# Nanobody substitutions against a Microvirga peptidoglycan-binding domain-containing protein

Target, a peptidoglycan-binding domain-containing protein from Microvirga (possibly one domain of it): MRPQPSRATSQASPPVEAPEPPAVESLPLTKEDISNAQEALTRLGYGVLKADGVLGLGTRRAIEAFQQRRGLPVTGRLGADTLRAIRDNRASAQP

Starting nanobody, numbered sequentially along the chain: QVQLVESGGGLVQAGGSLRLSCAASGFTGRIVNGAWYRQAPGKEREWVAAIAIIVPSIRYADSVKGRFTISRDNAKNTVYLQMNSLKPEDTAVYYCNVNIRTVSGRVNSYWGQGTQVTVSA

Predicted structure:
């Protein structure tokens, strides 16, 4: 039974711990990641979204608006930079 | 200290109307999201309506669509719920929830104490 640490626990037959902490940018989104983002975007005022884990039109518009107001590239996608910014719990880049 | 004061509840006959108010004070910043929830005796709290302000959007629970209207007054930091065509099934304690952005941009969530709405047959 092996924990899922960001680093191997000790012994490391390190090599057995092939997975490093992932480069967040390279991992695919889970339905839960999308649902959490929908809840956060709603809380931040970017729409009243269903947290259903589906990247529908309303969710895409909310992401675009969030990106625009945070000064991110406006892609409509939940890339790593966008997810990080959403988790930062801010409604706007401006005070 | 942020305070939310709900008002406008009371006893009303079926078919009647009430307007709930949720006035927020004690903060610097702005409201970015407002919502109303309700909890009937013996039931879980359920969402009723929400209004998003940064990107304007309004949504209602199916059970109240067409009868309830959520709105806001930014100058008064107040969120409203206009309730028309009330039914006994609408009897519940109604709670206001607001999300407030501080000057740093951080958003915090706050709940009111609740106001009773009773609809008699």
């Amino acid at each position: 039974m092996r924990p899922q640490p960001s680093r191997a626990t000790s012994q490391a037959s390190p090599p057995v711990e092939a997975p490093e902490p992932p480069a967040v940018e390279s991992l695919p989104l889970t339905k839960e990641d999308i649902s959490n983002a929908q809840e956060a975007l709603t809380r931040l005022g970017y729409g009243v979204l269903k947290a259903d884990g589906v990247l529908g039109l309303g969710t895409r518009r909310a992401i675009e608006a969030f990106q625009q107001r945070r000064g991110l590239p406006v892609t409509g996608r939940l890339g790593a930079d966008t997810l990080r910014a959403i988790r930062d719990n801010r409604a706007s880049a401006q005070p | 200290q942020v305070q939310l004061v709900e008002s406008g509840g009371g006893l009303v006959q079926a078919g009647g109307s009430l307007r709930l108010s949720c006035a927020a004070s004690g903060f610097t910043g702005r409201i970015v999201n407002g919502a109303w929830y309700r909890q009937a005796p013996g039931k879980e709290r359920e969402w009723v309506a929400a209004i998003a302000i940064i990107v304007p959007s309004i949504r209602y629970a199916d059970s109240v669509k067409g009868r309830f209207t959520i709105s806001r007054d930014n100058a008064k930091n107040t969120v409203y719920l206009q309730m028309n065509s009330l039914k006994p099934e609408d009897t519940a304690v109604y709670y206001c929830n607001v999300n407030i952005r501080t000057v740093s941009g951080r958003v915090n969530s706050y709940w009111g104490q609740g106001t009773q709405v009773t609809v008699s047959a």

Nothing here was measured experimentally; all structures and effects on binding are computational predictions.

## Step 1: N99I

How does N99I, in CDR3, compare with the starting design?

It is predicted to diminish binding sharply. The binder's N99 rests against the target's R43 and hydrogen-bonds to its backbone. An isoleucine side chain cannot form that bond, which may explain why no reliable complex emerges.

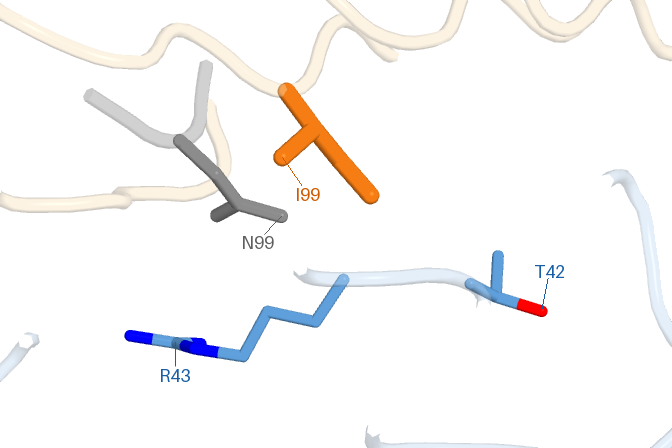
N99I near target T42 and R43, with the old side chain gray, the new one orange and target residues blue. Here and below, any dashes link polar atoms that lie close in one sampled model; the text follows the consensus of the predictions, so the two can differ.

## Step 2: N99S

What happens with serine at the same position?

N99S is far inferior by the score, and its placement is uncertain. Serine can hydrogen-bond, but it is shorter than asparagine and may not reach the backbone of target R43.

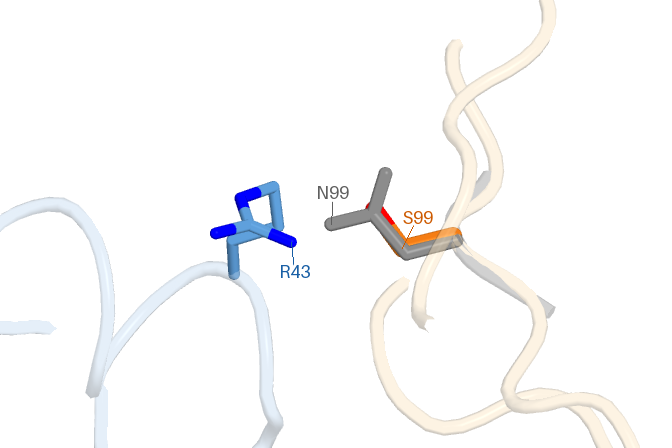
N99S, overlaid on the earlier pose, beside target R43.

## Step 3: V107Y

What does V107Y do in CDR3?

Predicted binding diminishes greatly. Binder V107 nestles against target L44 and A91 while its backbone hydrogen-bonds to target N89. The variant has no dependable pose, perhaps because the large ring would crowd this arrangement.

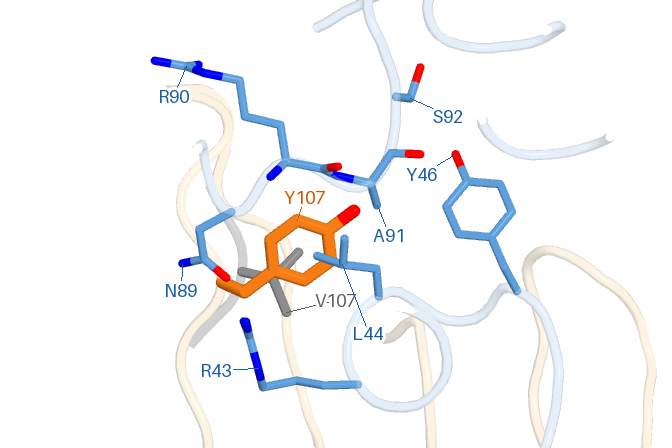
V107Y, overlaid on the earlier pose, among target L44, N89 and A91.

## Step 4: A50V

How does A50V fare in CDR2?

By the score, it is much inferior. Binder A50 touches target V48, and with valine the complex cannot be modelled reliably. Both side chains are nonpolar, so the added bulk is the likely problem.

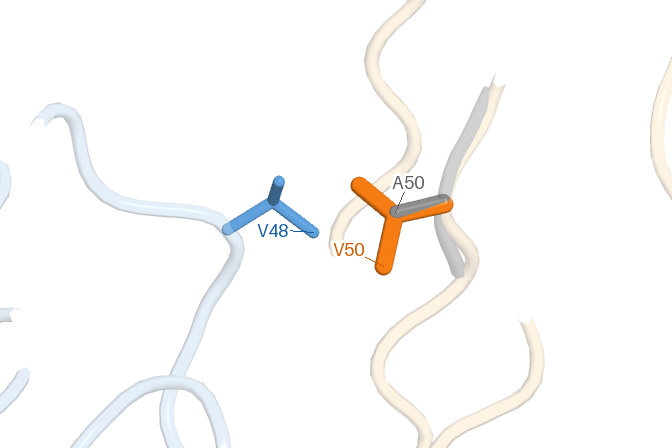
A50V, overlaid on the earlier pose, beside target V48.

## Step 5: I54Q

What follows from I54Q in CDR2?

The substitution is predicted to diminish binding severely. Binder I54 lies against target G45, Y46 and R69, with a backbone hydrogen bond to G45. Glutamine leaves the pose unresolved, suggesting that this patch prefers a hydrophobic side chain.

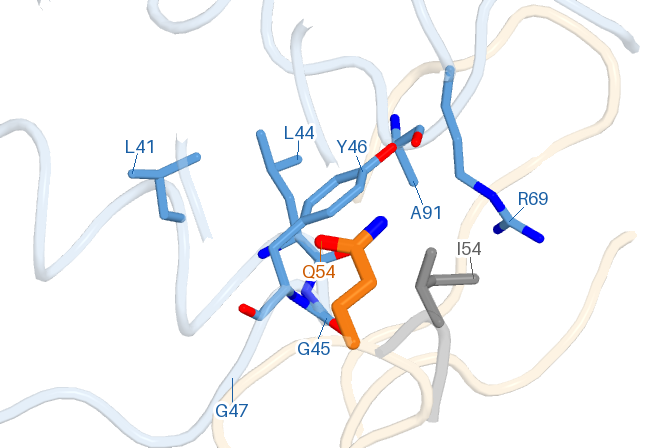
I54Q, overlaid on the earlier pose, near target G45, Y46 and R69.

## Step 6: N99V

How does valine perform at binder position 99?

N99V is also far inferior by the score, with no trustworthy pose. Isoleucine, serine and valine all lack asparagine's amide, whose reach and geometry probably suit the backbone of target R43.

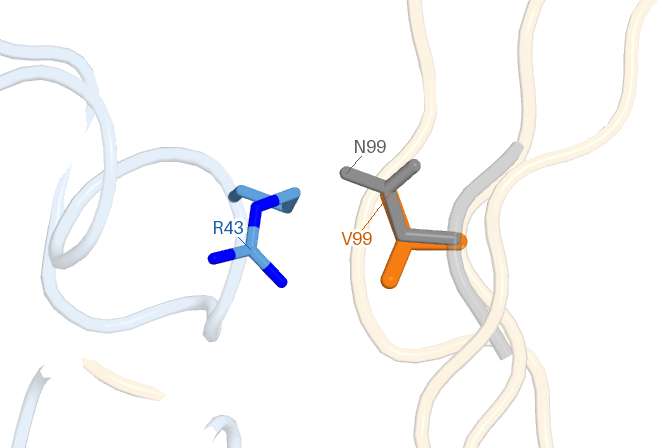
N99V, overlaid on the earlier pose, beside target R43.

## Step 7: V107P

What is the effect of V107P?

Binding is predicted to diminish steeply, and no convincing complex forms. Proline removes the backbone NH and restricts the chain, which could disrupt bonding to target N89. Together with the tyrosine result, this suggests a need for both compact shape and an ordinary backbone.

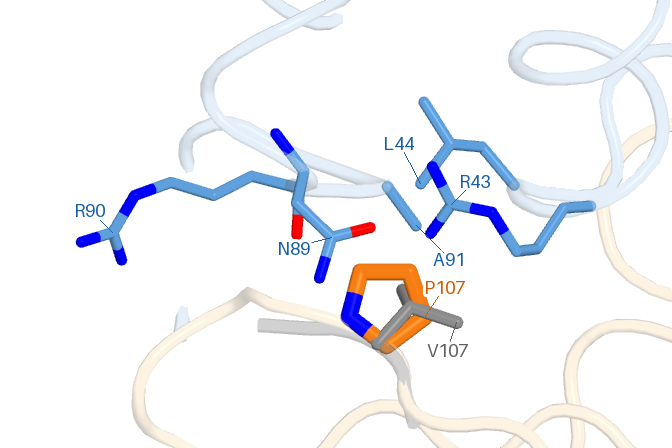
V107P, overlaid on the earlier pose, among target L44, N89 and A91.

## Step 8: R59Y

Where does R59Y, in CDR2, leave the design?

It ends up far inferior by the score. Binder R59 contacts target V48 and K50 and hydrogen-bonds to the V48 backbone. The variant cannot be placed confidently; a rigid ring may be unable to follow arginine's flexible path.

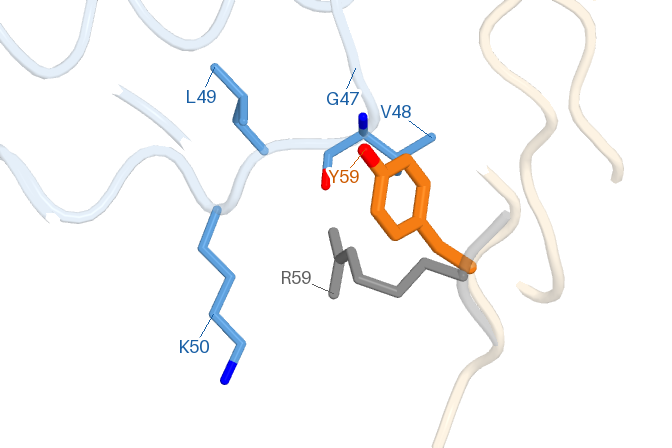
R59Y, overlaid on the earlier pose, near target V48 and K50.

## Step 9: S57E

How does the model respond to S57E in CDR2?

Predicted binding is greatly diminished, and the pose becomes unreliable. Binder S57 sits against target G47. Glycine lets a partner approach the backbone closely, plausibly leaving little room for a long, charged glutamate.

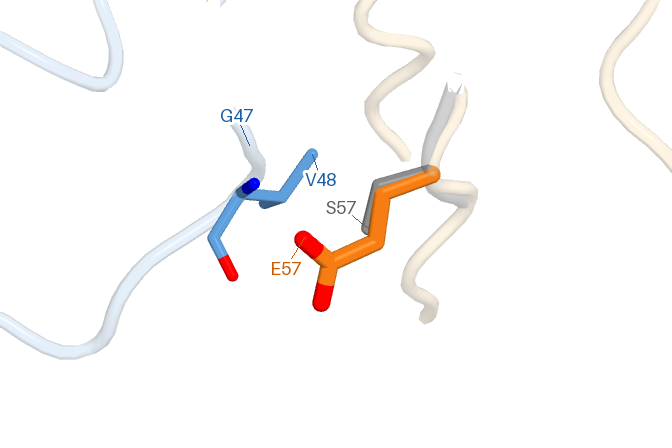
S57E, overlaid on the earlier pose, near target G47 and V48.

## Step 10: N33L

What does N33L do in CDR1?

It is predicted to boost binding greatly, and this design becomes the incumbent, the best so far. Binder N33 hydrogen-bonded to the backbone of target T42, whereas leucine makes a packing contact with that residue. Binder N99 also stops packing against target R43. Nonpolar contact at T42 seems worth more than the lost bond, perhaps because burying an amide costs it its bonds to water.

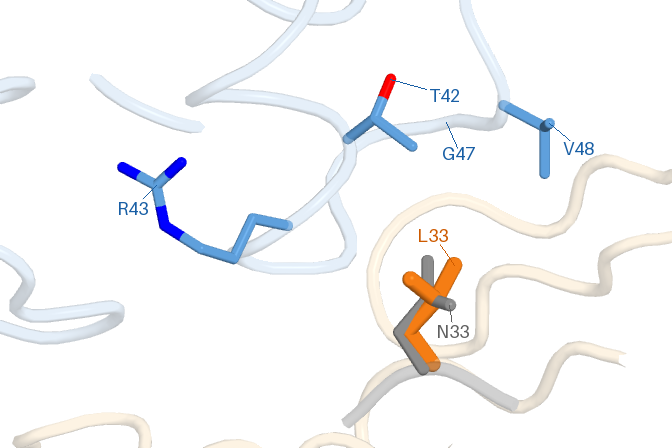
N33L near target T42, R43, G47 and V48.

## Step 11: R106I

Against the N33L incumbent, how does R106I in CDR3 fare?

The two are about level by the score, so the incumbent stays. Arginine and isoleucine both lean on target R90, suggesting that this contact does not depend on charge.

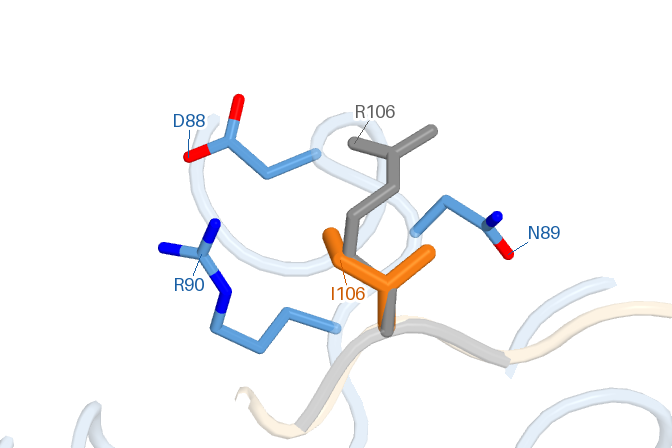
R106I near target D88, N89 and R90.

## Step 12: R101E

What comes of reversing a CDR3 charge with R101E?

The result is superior by the score, making N33L+R101E the incumbent. Binder R101 only touched target A91. Glutamate keeps that contact and adds a salt bridge to target R69 and a hydrogen bond to target S92. A negative charge probably suits this basic neighborhood better.

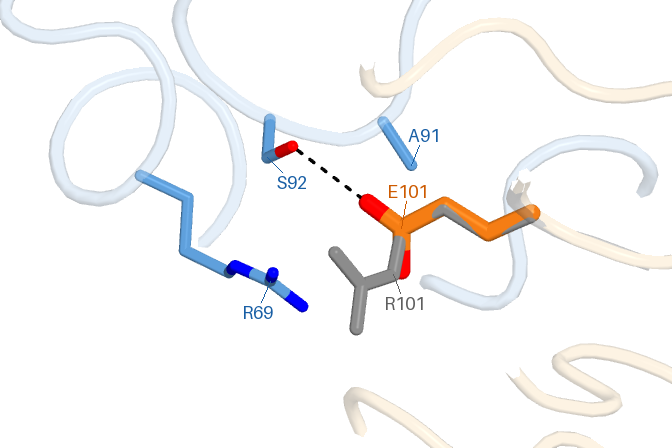
R101E among target R69, A91 and S92.

## Step 13: I53N

How does I53N in CDR2 compare with the incumbent?

Predicted binding is essentially unchanged, and the substitution is not kept. Either side chain only grazes target G45, so polarity here probably matters little.

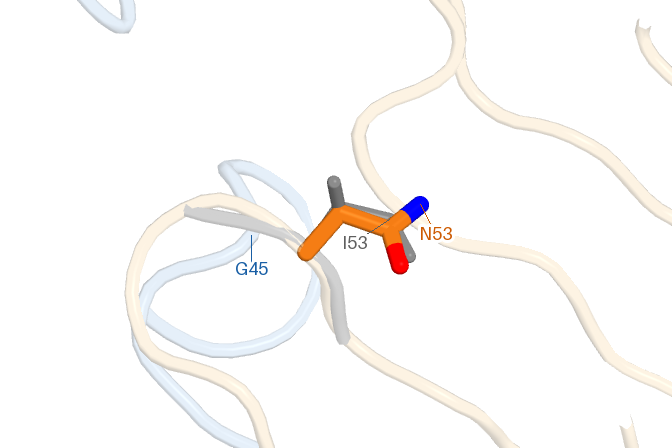
I53N beside target G45.

## Step 14: I51F

What happens when I51F places a ring in CDR2?

The variant roughly ties with the incumbent by the score and is set aside. Phenylalanine, like isoleucine, has only marginal contact with target V48. Elsewhere, binder V32 loses contact with target L44, at no evident net cost.

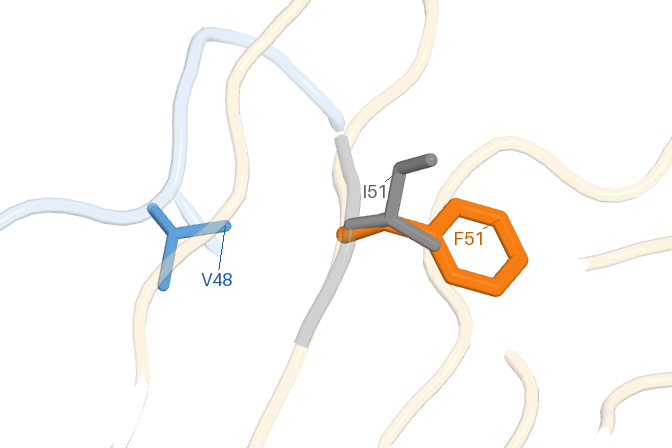
I51F beside target V48.

## Step 15: S104N

What does S104N change in CDR3?

Predicted binding hardly moves, and the incumbent stands. Both residues hydrogen-bond to target R90 through their own backbone, which likely explains the tolerance. Binder E101 loses its salt bridge to target R69, hinting that the bridge alone may not account for the gain in step 12.

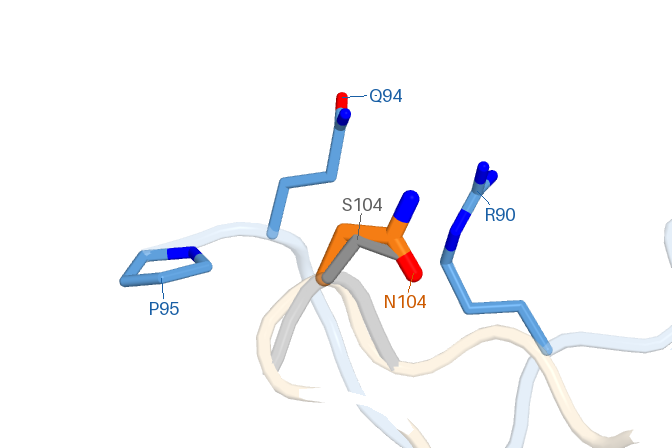
S104N near target R90, Q94 and P95.

## Step 16: I54L

How does leucine do at binder position 54?

I54L is comparable by the score and is not carried forward. Leucine retains the backbone bond to target G45 and the contacts with G45 and Y46. It no longer touches target R69, and binder E101's salt bridge disappears. Given the glutamine result, hydrophobic character appears more important than exact branching.

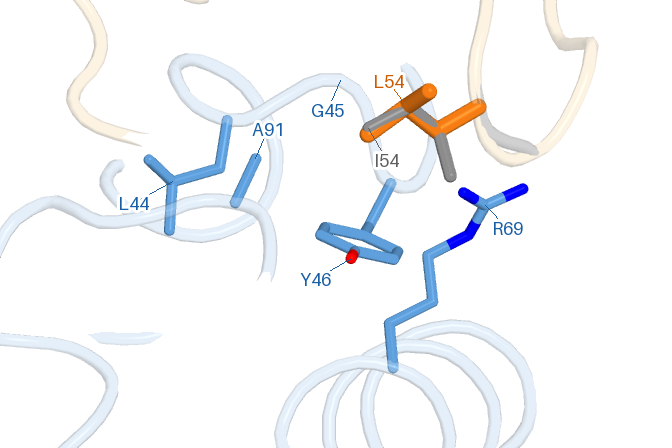
I54L near target G45, Y46 and R69.

## Step 17: S104G

What if S104G removes that CDR3 side chain altogether?

Binding is predicted to stay much the same, so the incumbent remains. The backbone bond to target R90 persists. With serine, asparagine and glycine performing alike, the main chain seems to do the work.

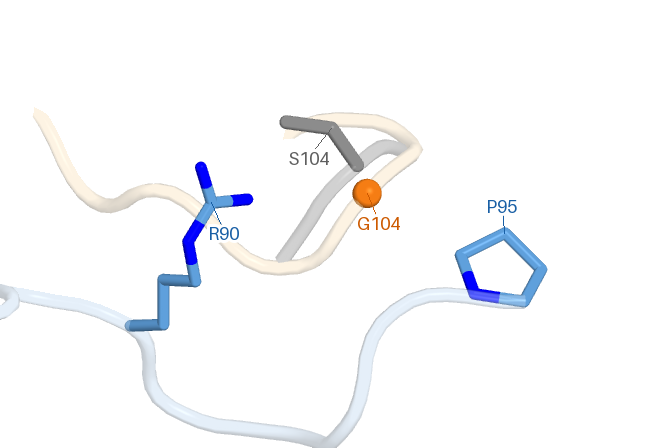
S104G near target R90 and P95.

## Step 18: V32K

How does V32K fare in CDR1?

It is predicted to diminish binding heavily and is discarded. Binder V32 fits against target L44 and G45; lysine gives up those contacts and brings a positive charge near target R69. Binder E101 also loses its salt bridge and its contact with target A91. Repulsion and lost packing probably both contribute, even though binder R30 is no longer close to R69.

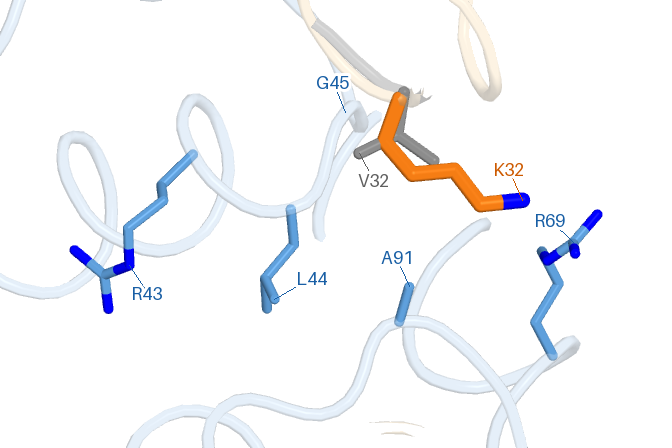
V32K among target L44, G45, R69 and A91.

## What this target wants from a binder

The best design overall is N33L+R101E, far superior to the start by the score and modelled with a confident interface: QVQLVESGGGLVQAGGSLRLSCAASGFTGRIVLGAWYRQAPGKEREWVAAIAIIVPSIRYADSVKGRFTISRDNAKNTVYLQMNSLKPEDTAVYYCNVNIETVSGRVNSYWGQGTQVTVSA

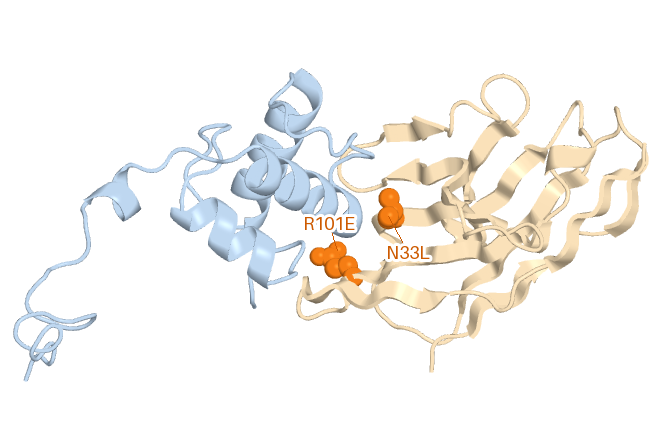
The final complex, with the target pale blue, the binder pale orange and the substituted side chains as orange spheres.

The predictions favor nonpolar contact with the target's helix end and adjoining loop, from T42 to V48. On the binder, that means leucine at 33 against target T42, valine at 32 against target L44 and G45, and isoleucine or leucine at 54 against target G45 and Y46. Binder positions 50 and 57 appear to need small residues, and arginine is preferred to tyrosine at 59.

They also favor preserving hydrogen bonds to the target's backbone: from binder N99 to R43, from the main chain of binder 54 and 55 to G45, and from that of binder 105 and 107 to A91 and N89. Valine suits 107, while glutamate at 101 complements target R69 and S92. Binder positions 51, 53, 104 and 106 tolerate the substitutions tried, without a predicted gain.

The changes to avoid, on these predictions, are replacing N99, enlarging 50 or 57, putting glutamine at 54 or tyrosine or proline at 107, and adding positive charge at 32, near the target's R69.